Designing a minibinder against a Variovorax GAF domain-containing protein

This site on a GAF domain-containing protein from Variovorax poses a problem of mixed chemistry. Exposed hydrophobic side chains lie among charged and polar groups, beside a loop of mostly small residues, so a binder has to cover the greasy parts without stranding the polar ones away from water.

The target sequence, possibly one domain of the protein: MPQTIEALLADQGAQAVLAYLNARVPHRYTGIYKIRSDLVTSLYLHDKQGELIPENIAVVPFEASICPFVLRDGWFRTDDSSVDERFATHPGRDYTISYHGVPLLNASGAVAGTLCHFNFTAVPLPDDEFELLHQAALSLQVKLADVLG

The starting design, a 94-residue minibinder: SPEVDSMIKDLIAALQIVINYIKRMGDRVPLWTFKIAIKEAINRLKSIAEKDPKMEKIYKKYKKRFKKLRDQDEIDLEGLIRTLEDLVRDIEAL

Predicted complex (target, then binder):
């Protein structure tokens, strides 16, 4: 039986969970972001290519991020934002092209962050991998409660 | 055991967060949240019950209750909240 996300998180921490999730999908990045007023900042970020993280994905303005969709709808998926009508006027439309994300909740049940896969070109995410993101978020939000505030 | 105690503590925390989210969102709770919450509650209870016989009765009781919620034609958010709250109370009463 594969090790559970819970067990992996307990044994090796959040960064290891991101690496595990990322290894299963073609997306370049898997990350944990926190909403900090008008900014969304990476708490943990896995780059499949292992390069220095660009500033413009380390810290993103809230309105240019996917977070408004996640707050409103409780999840968000797009394989290709450049052809997605929901992004018609969105500032991030042509930059982070593929995004698949779920909320990270604080103790009061408010959306305080996101767990996501994203990529600079269009890639799909199978439903079972999106389900796995939701499962991971349920464990991560408990472990990260102090930082999610 | 310390491992089982930690698993139970984490489950209670996870359930309380989900309960709070559903109460905050009301009718806006996505279908994904409903389905994943049920699936995770059953899976975590099963894992704990495999390691702690005291949890076997709780697992069987709530697996049945969650199956009824999952199998309904319409989403019953009040029923889900009640079931999750009852589960937390039963675990804490052990």
């Amino acid at each position: 039986m594969p090790q559970t996300i819970e067990a992996l998180l307990a044994d090796q921490g959040a960064q290891a969970v991101l690496a595990y999730l990322n290894a299963r999908v073609p997306h370049r990045y898997t990350g944990i972001y926190k909403i900090r007023s008008d900014l969304v900042t990476s708490l943990y970020l896995h780059d499949k290519q292992g390069e220095l993280i660009p500033e413009n994905i380390a810290v993103v303005p809230f309105e240019a991020s996917i977070c408004p969709f996640v707050l409103r709808d409780g999840w968000f998926r797009t394989d290709d934002s450049s052809v997605d009508e929901r992004f018609a006027t969105h500032p991030g439309r042509d930059y982070t092209i593929s995004y698949h994300g779920v909320p990270l909740l604080n103790a009061s049940g408010a959306v305080a962050g996101t767990l996501c896969h994203f990529n600079f070109t269009a890639v799909p995410l199978p439903d079972d991998e999106f389900e796995l993101l939701h499962q991971a978020a349920l464990s991560l939000q408990v472990k990260l409660a102090d930082v999610l505030g | 055991s310390p491992e089982v105690d930690s698993m139970i503590k984490d489950l209670i925390a996870a359930l309380q967060i989900v309960i709070n989210y559903i109460k905050r969102m009301g009718d806006r709770v996505p279908l994904w949240t409903f389905k994943i919450a049920i699936k995770e509650a059953i899976n975590r209870l099963k894992s704990i019950a495999e390691k702690d016989p005291k949890m076997e009765k709780i697992y069987k009781k709530y697996k049945k209750r969650f199956k009824k919620l999952r199998d309904q034609d319409e989403i019953d958010l009040e029923g889900l909240i009640r079931t999750l709250e009852d589960l937390v109370r039963d675990i804490e009463a052990l």

All structures here are modeled, so every effect on binding is a prediction rather than a measurement. Each step mutates the reference, meaning the best design so far. Residues belong to the binder unless marked as the target's.

Step 1 is Y21M/R24N/E40S/R44L. On helix 1, Y21 touches target L105 and G109, and R24 hydrogen-bonds to target S108. On helix 2, E40 touches target L138 and R44 forms a salt bridge with target E6. Predicted binding goes down sharply. The variant has no reliable bound position, perhaps because both helices lose contacts at once.

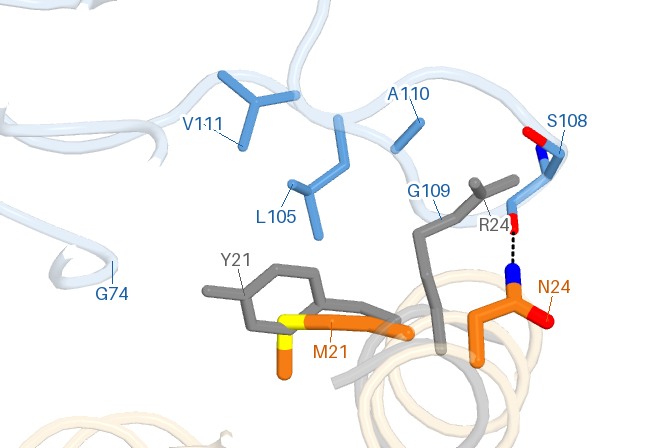
Y21M/R24N near target L105, S108 and G109, with old side chains in gray, new ones in orange and target residues in blue. Throughout, dashed lines are the polar contacts of just the one model drawn; a bond that most other predictions lack is treated as absent in the text.

Step 2 is D10W/P30Q/W32E/E40L. D10 on helix 1 touches target V142, loop residue P30 meets target G74 and W75, and E40 meets target L138. W32 on helix 2 lies against target W75, F130, E131 and H134. The computed verdict is strongly detrimental. No convincing complex forms, and one plausible cause is a carboxylate facing aromatic rings and an acidic neighbor.

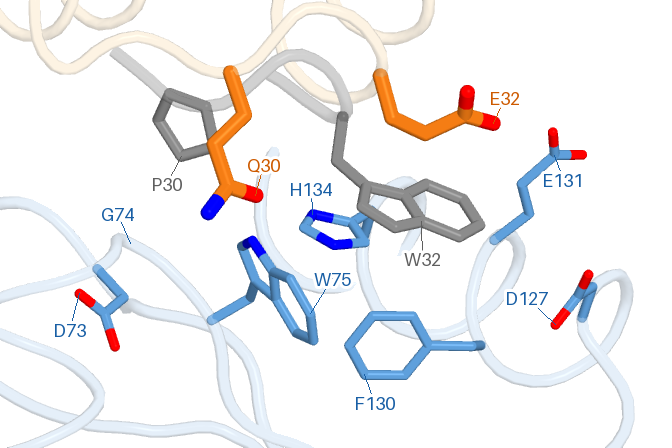
W32E/P30Q laid onto the reference pose, near target W75, F130, E131 and H134.

Step 3 is A13G/I17L, on helix 1. A13 rests on target V142, and I17 on target L105 and Q141. Should these mutations be made, recognition of the target is expected to deteriorate badly. The new contacts are uncertain. Glycine may loosen the helix, or leucine's different branching may spoil the fit.

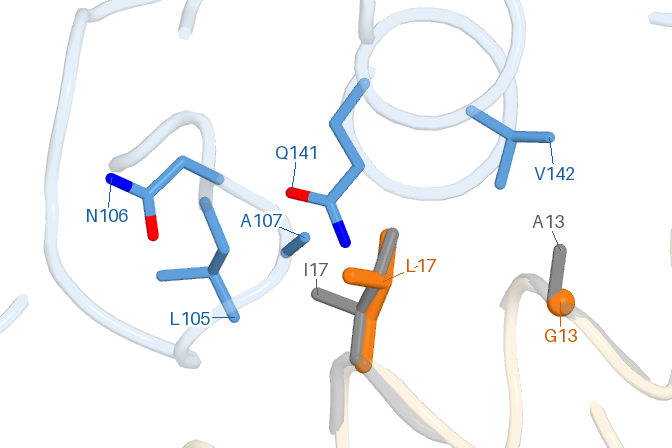
I17L/A13G near target L105, Q141 and V142.

Step 4, I17H/Y21T, changes the two side chains that cover target L105. The variant is predicted to bind far more loosely than the reference. It finds no settled placement, which suggests that more polar residues make poor partners for this leucine.

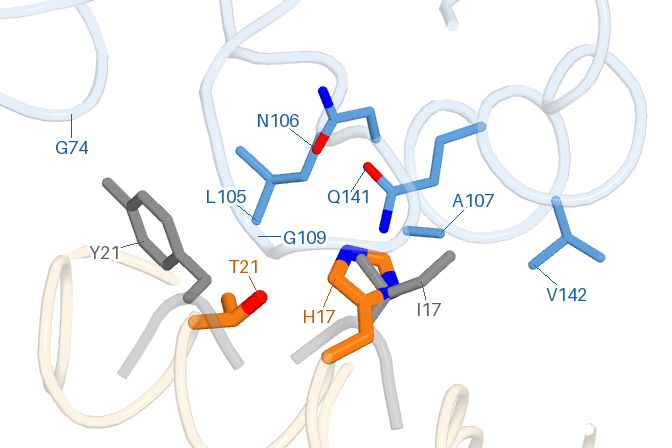
I17H/Y21T near target L105, G109 and Q141.

Step 5 is I36R, at a helix 2 position that sits against target E131 and H134. Affinity is estimated to be far lower than that of the reference. Although arginine could in principle pair with the glutamate, no dependable complex emerges. The position probably needs compact nonpolar packing, which a long charged side chain cannot supply.

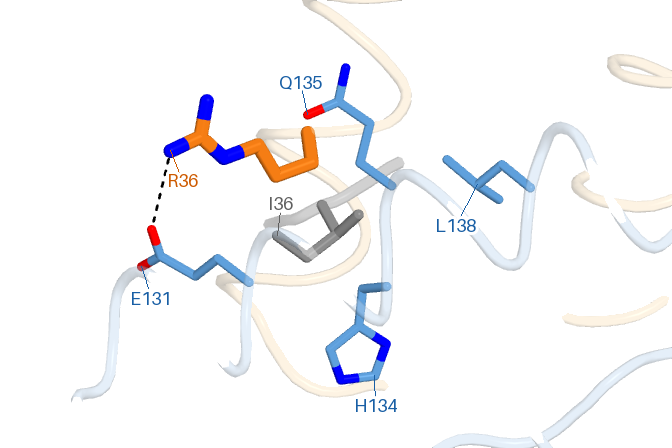
I36R near target E131, H134, Q135 and L138.

Step 6 is D10F/A13L/I17L/E40D. D10 and A13 share target V142, I17 meets target L105 and Q141, and E40 meets target L138. Modeled affinity falls steeply, and the binding geometry is unresolved. Added bulk may crowd the valine, though I17L, shared with step 3, is also a suspect.

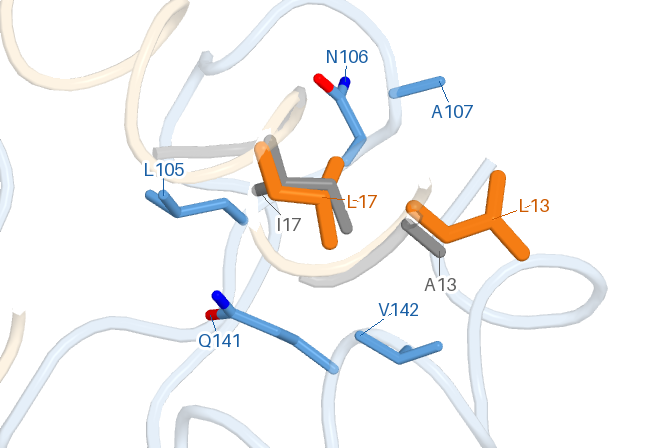
I17L/A13L near target L105, Q141 and V142.

Step 7 is E40D/R44A. E40 lies on target L138, while R44 pairs with target E6 and hydrogen-bonds to target S139. Predicted binding drops a long way. D40 still reaches the leucine, but A44 makes no lasting contact and R24 loses a hydrogen bond to target S108. Shortening both side chains probably leaves this end of helix 2 poorly anchored.

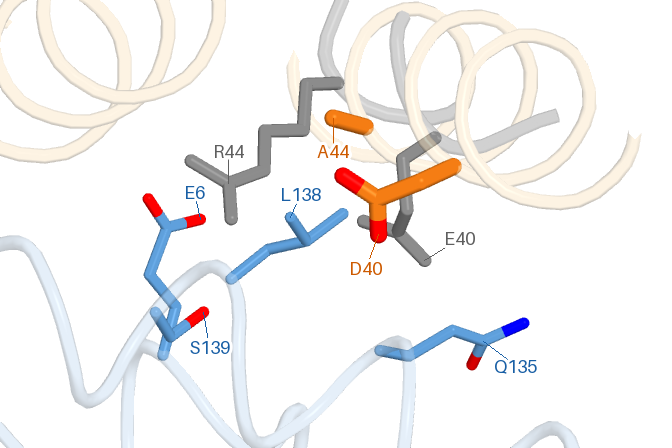
E40D/R44A near target E6, L138 and S139.

Step 8 is D10V/I17A/R24Y/E40L. In order, the old residues touch target V142, L105, the S108 to A110 loop, and L138. The calculation finds the set very harmful and cannot place the binder with confidence. Lost packing at position 17 and lost hydrogen bonds at position 24 are both plausible causes.

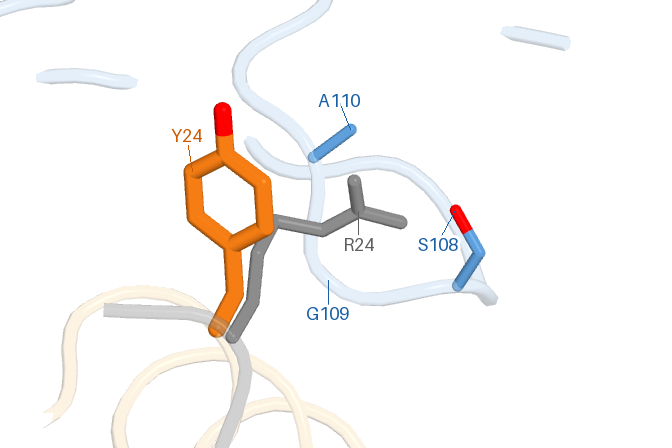
R24Y laid onto the reference pose, near target S108, G109 and A110.

Step 9 is M25R/R44Q. M25 on helix 1 only grazes target R72, while R44 bonds to target E6 and S139. Recognition is expected to improve, and this variant replaces the starting design as the reference. R25 hydrogen-bonds to the backbone of target L71 and R72, whereas Q44 merely brushes target E6. T33 gains contact with target H134, and A13 leaves target V142. Arginine suits exposed backbone carbonyls, so the new bonds may outweigh the lost salt bridge, although neither mutation is tested alone.

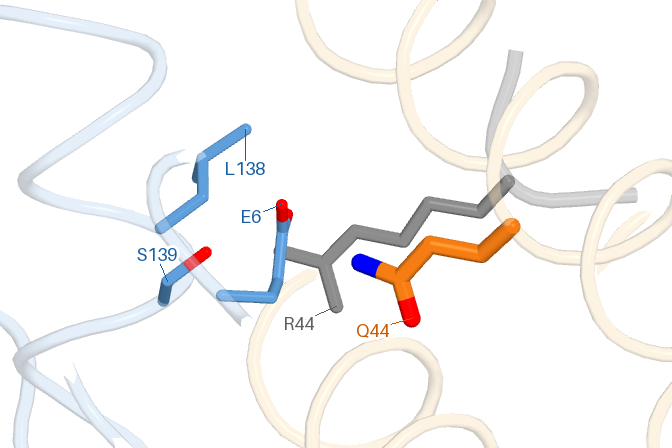
R44Q near target E6, L138 and S139.

Step 10 is I17T/Y21S/R28Q/W32R. I17 and Y21 cover target L105, W32 now rests on target F130, and loop residue R28 has no regular partner. The variant is predicted to bind much more weakly than the reference. It has no clear docking position, probably because three hydrophobic contact residues turn polar together.

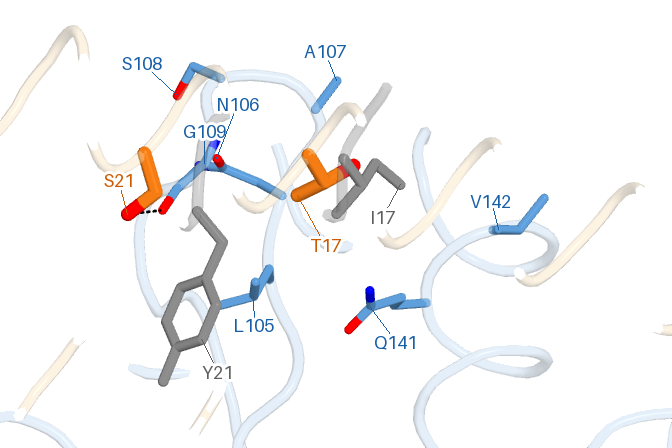
I17T/Y21S near target L105, G109, Q141 and V142.

Step 11 is D10M/R25L/E40I/Q44G. In this reference D10 forms a salt bridge with target K143, R25 holds the backbone of target L71 and R72, E40 hydrogen-bonds to target Q135, and Q44 skims target E6. Estimated affinity is far below that of the reference. No trustworthy complex results, plausibly because none of the new side chains can make those polar bonds.

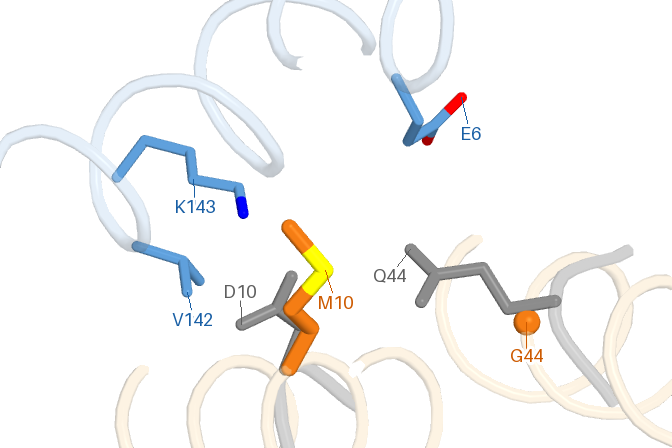
D10M/Q44G laid onto the reference pose, near target E6, V142 and K143.

Step 12 is E40Y. E40 contacts target Q135 and L138 and lies near the like charge of target E6. Modeled affinity rises, and E40Y joins the reference. Y40 lies across target Q135 and L138 and hydrogen-bonds to target S139. A13 regains target V142, while T33 leaves target H134. Tyrosine probably helps by removing charge repulsion, covering the leucine with its ring and still offering a polar tip.

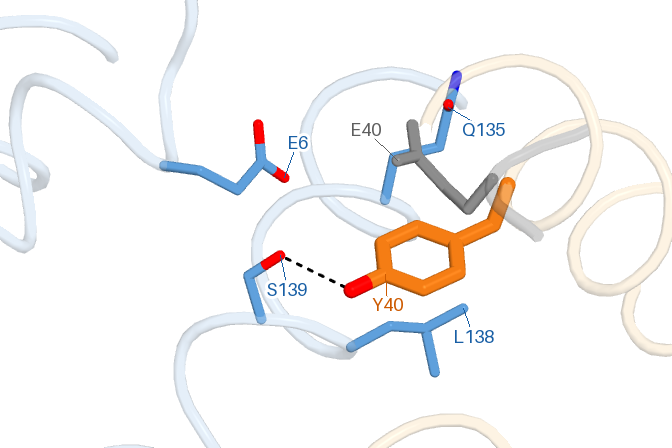
E40Y near target E6, Q135, L138 and S139.

Step 13 is N20S/Y21V/R25D/P30D. N20 on helix 1 bonds to the backbone of target A107, and R25 to that of target L71 and R72. Y21 covers target L105 and G109, and P30 meets target W75. Predicted binding goes down. S20 only grazes target S108, V21 no longer reaches the leucine, and D25 has no stable partner, as fits a carboxylate that cannot donate to carbonyls. A new hydrogen bond from D30 to target W75 apparently does not compensate.

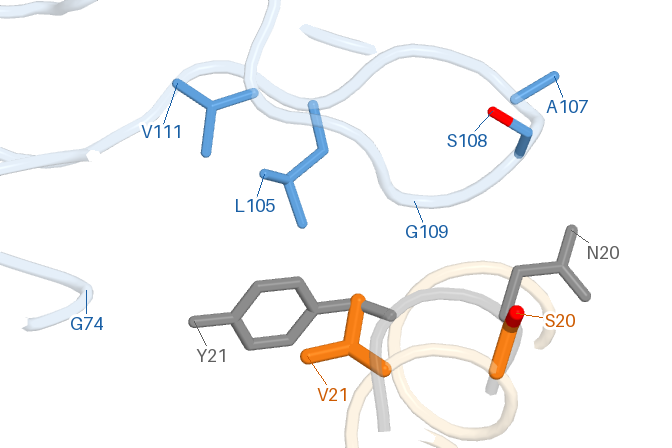
Y21V/N20S near target L105, A107, S108 and G109.

Step 14 is N20S alone, replacing the asparagine that bonds to target A107 and leans on target S108. The computed effect is inconsequential, and the reference keeps N20. S20 makes only glancing contact with that loop, and P30 slips off target W75. The backbone bond thus seems dispensable, which points to the other mutations for the loss in step 13.

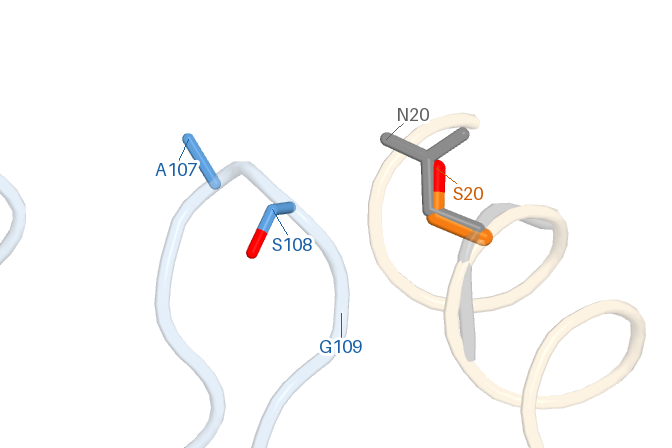
N20S near target A107, S108 and G109.

Step 15 is T33S/Y40L, on helix 2. T33 has no consistent contact, while Y40 engages target Q135, L138 and S139. Recognition is expected to worsen greatly. S33 brushes target H134, L40 retains only target L138, and A13, Y21 and Q44 each lose a contact. The missing ring and hydroxyl are the likelier cause, suggesting that hydrophobicity alone is insufficient at position 40.

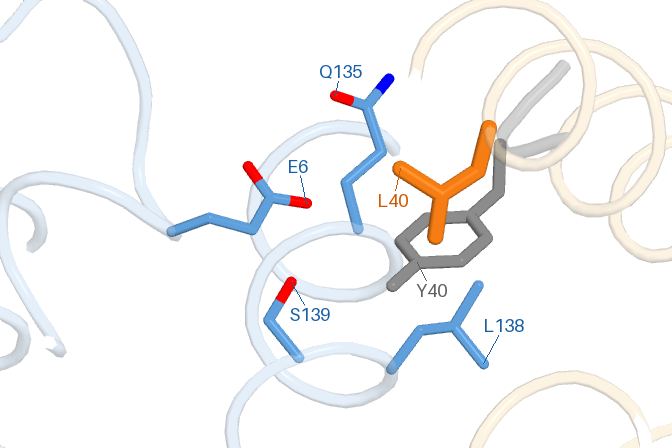
Y40L near target Q135, L138 and S139.

Step 16 is N43K, at a helix 2 position that hydrogen-bonds to target Q135. Predicted binding is on par with the reference, which stays unchanged. K43 finds no lasting partner, and P30 loses target W75. The asparagine's bond probably adds little, as is common where water can substitute.

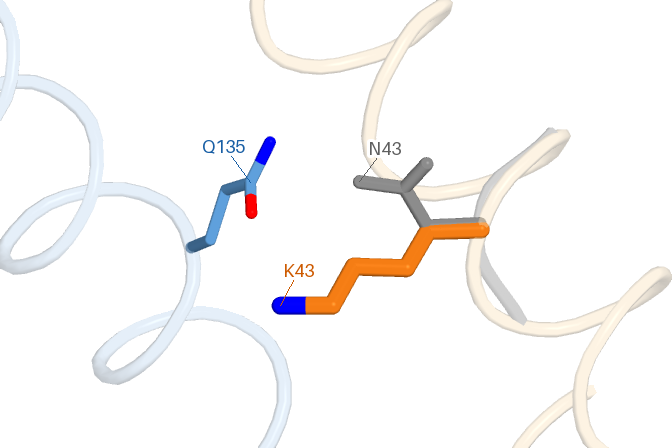
N43K near target Q135.

Step 17 is A14I/R24T/P30W/I36L. A14 on helix 1 just reaches target L138 and V142, R24 lies on target G109 and A110, P30 on target W75, and I36 on target E131 and H134. Affinity is estimated to be much lower. I14 packs more fully, but T24 and W30 make only faint contact, L36 trades target E131 for target Q135, and Y40 loses its bond to target S139. The altered shapes may shift the helices out of register, though no single mutation can be blamed.

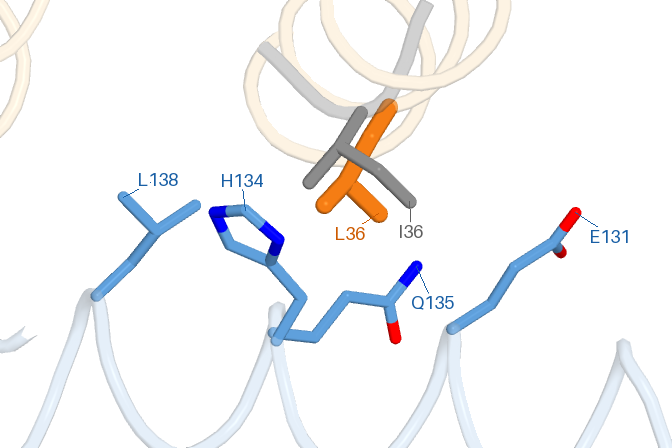
I36L near target E131, H134, Q135 and L138.

Step 18 is W32L/T33S/N43K/Q44R. W32 contacts target W75, F130 and E131 and hydrogen-bonds to target H134. T33 has no steady partner, N43 bonds to target Q135, and Q44 to target E6. Modeled affinity rises, and all four mutations are kept. L32 still covers target W75, F130 and H134, R44 lies against target E6, and S33 and K43 touch the target only lightly. Leucine may fit the aromatic patch well, and added positive charge may suit the nearby acidic surface, but the contacts do not clearly explain the gain.

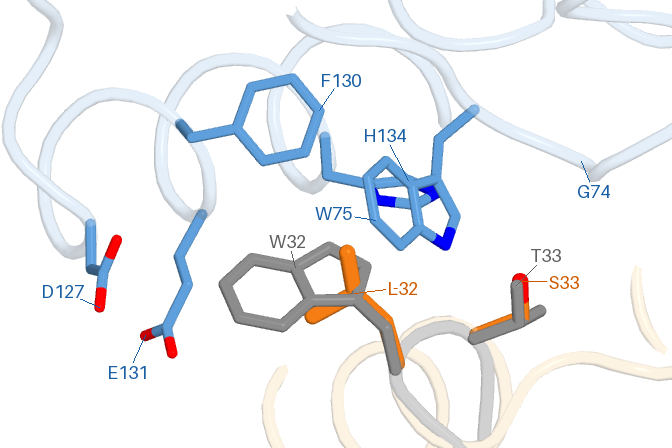
W32L/T33S near target G74, W75, F130 and H134.

The best design overall is that of step 18, predicted to bind far better than the start. It carries M25R/W32L/T33S/E40Y/N43K, with position 44 back at its original arginine.

Its sequence: SPEVDSMIKDLIAALQIVINYIKRRGDRVPLLSFKIAIKYAIKRLKSIAEKDPKMEKIYKKYKKRFKKLRDQDEIDLEGLIRTLEDLVRDIEAL

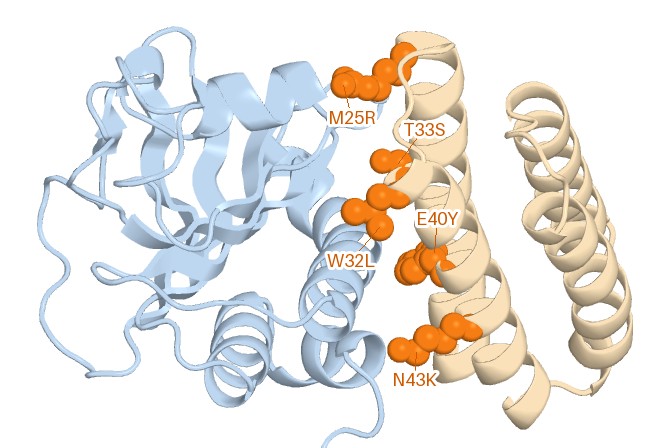
The final complex, with the target in pale blue, the binder in pale orange and side chains that differ from the start as orange spheres.

The predictions favor a binder that lays closely fitted hydrophobic side chains along two helices. On helix 1, that means a small A13 against target V142, with I17 and Y21 over target L105. On helix 2, it means leucine or tryptophan at position 32 against target W75 and F130, I36 against target H134, and a tyrosine at position 40 that covers target L138 and bonds to target S139. Positions 36 and 40 have the most direct support, since each is mutated alone.

Around this core, the favored design has R25 donating hydrogen bonds to the backbone of target L71 and R72, D10 paired with target K143, K39 paired with target E131, and a long polar side chain at position 44 beside target E6. Positions 20 and 43 appear tolerant. The predictions argue against arginine at position 36 and, on the weaker evidence of combined mutations, against charge at position 32, small or more polar replacements at positions 17 and 21, an acid at position 25, and aliphatic side chains at position 40.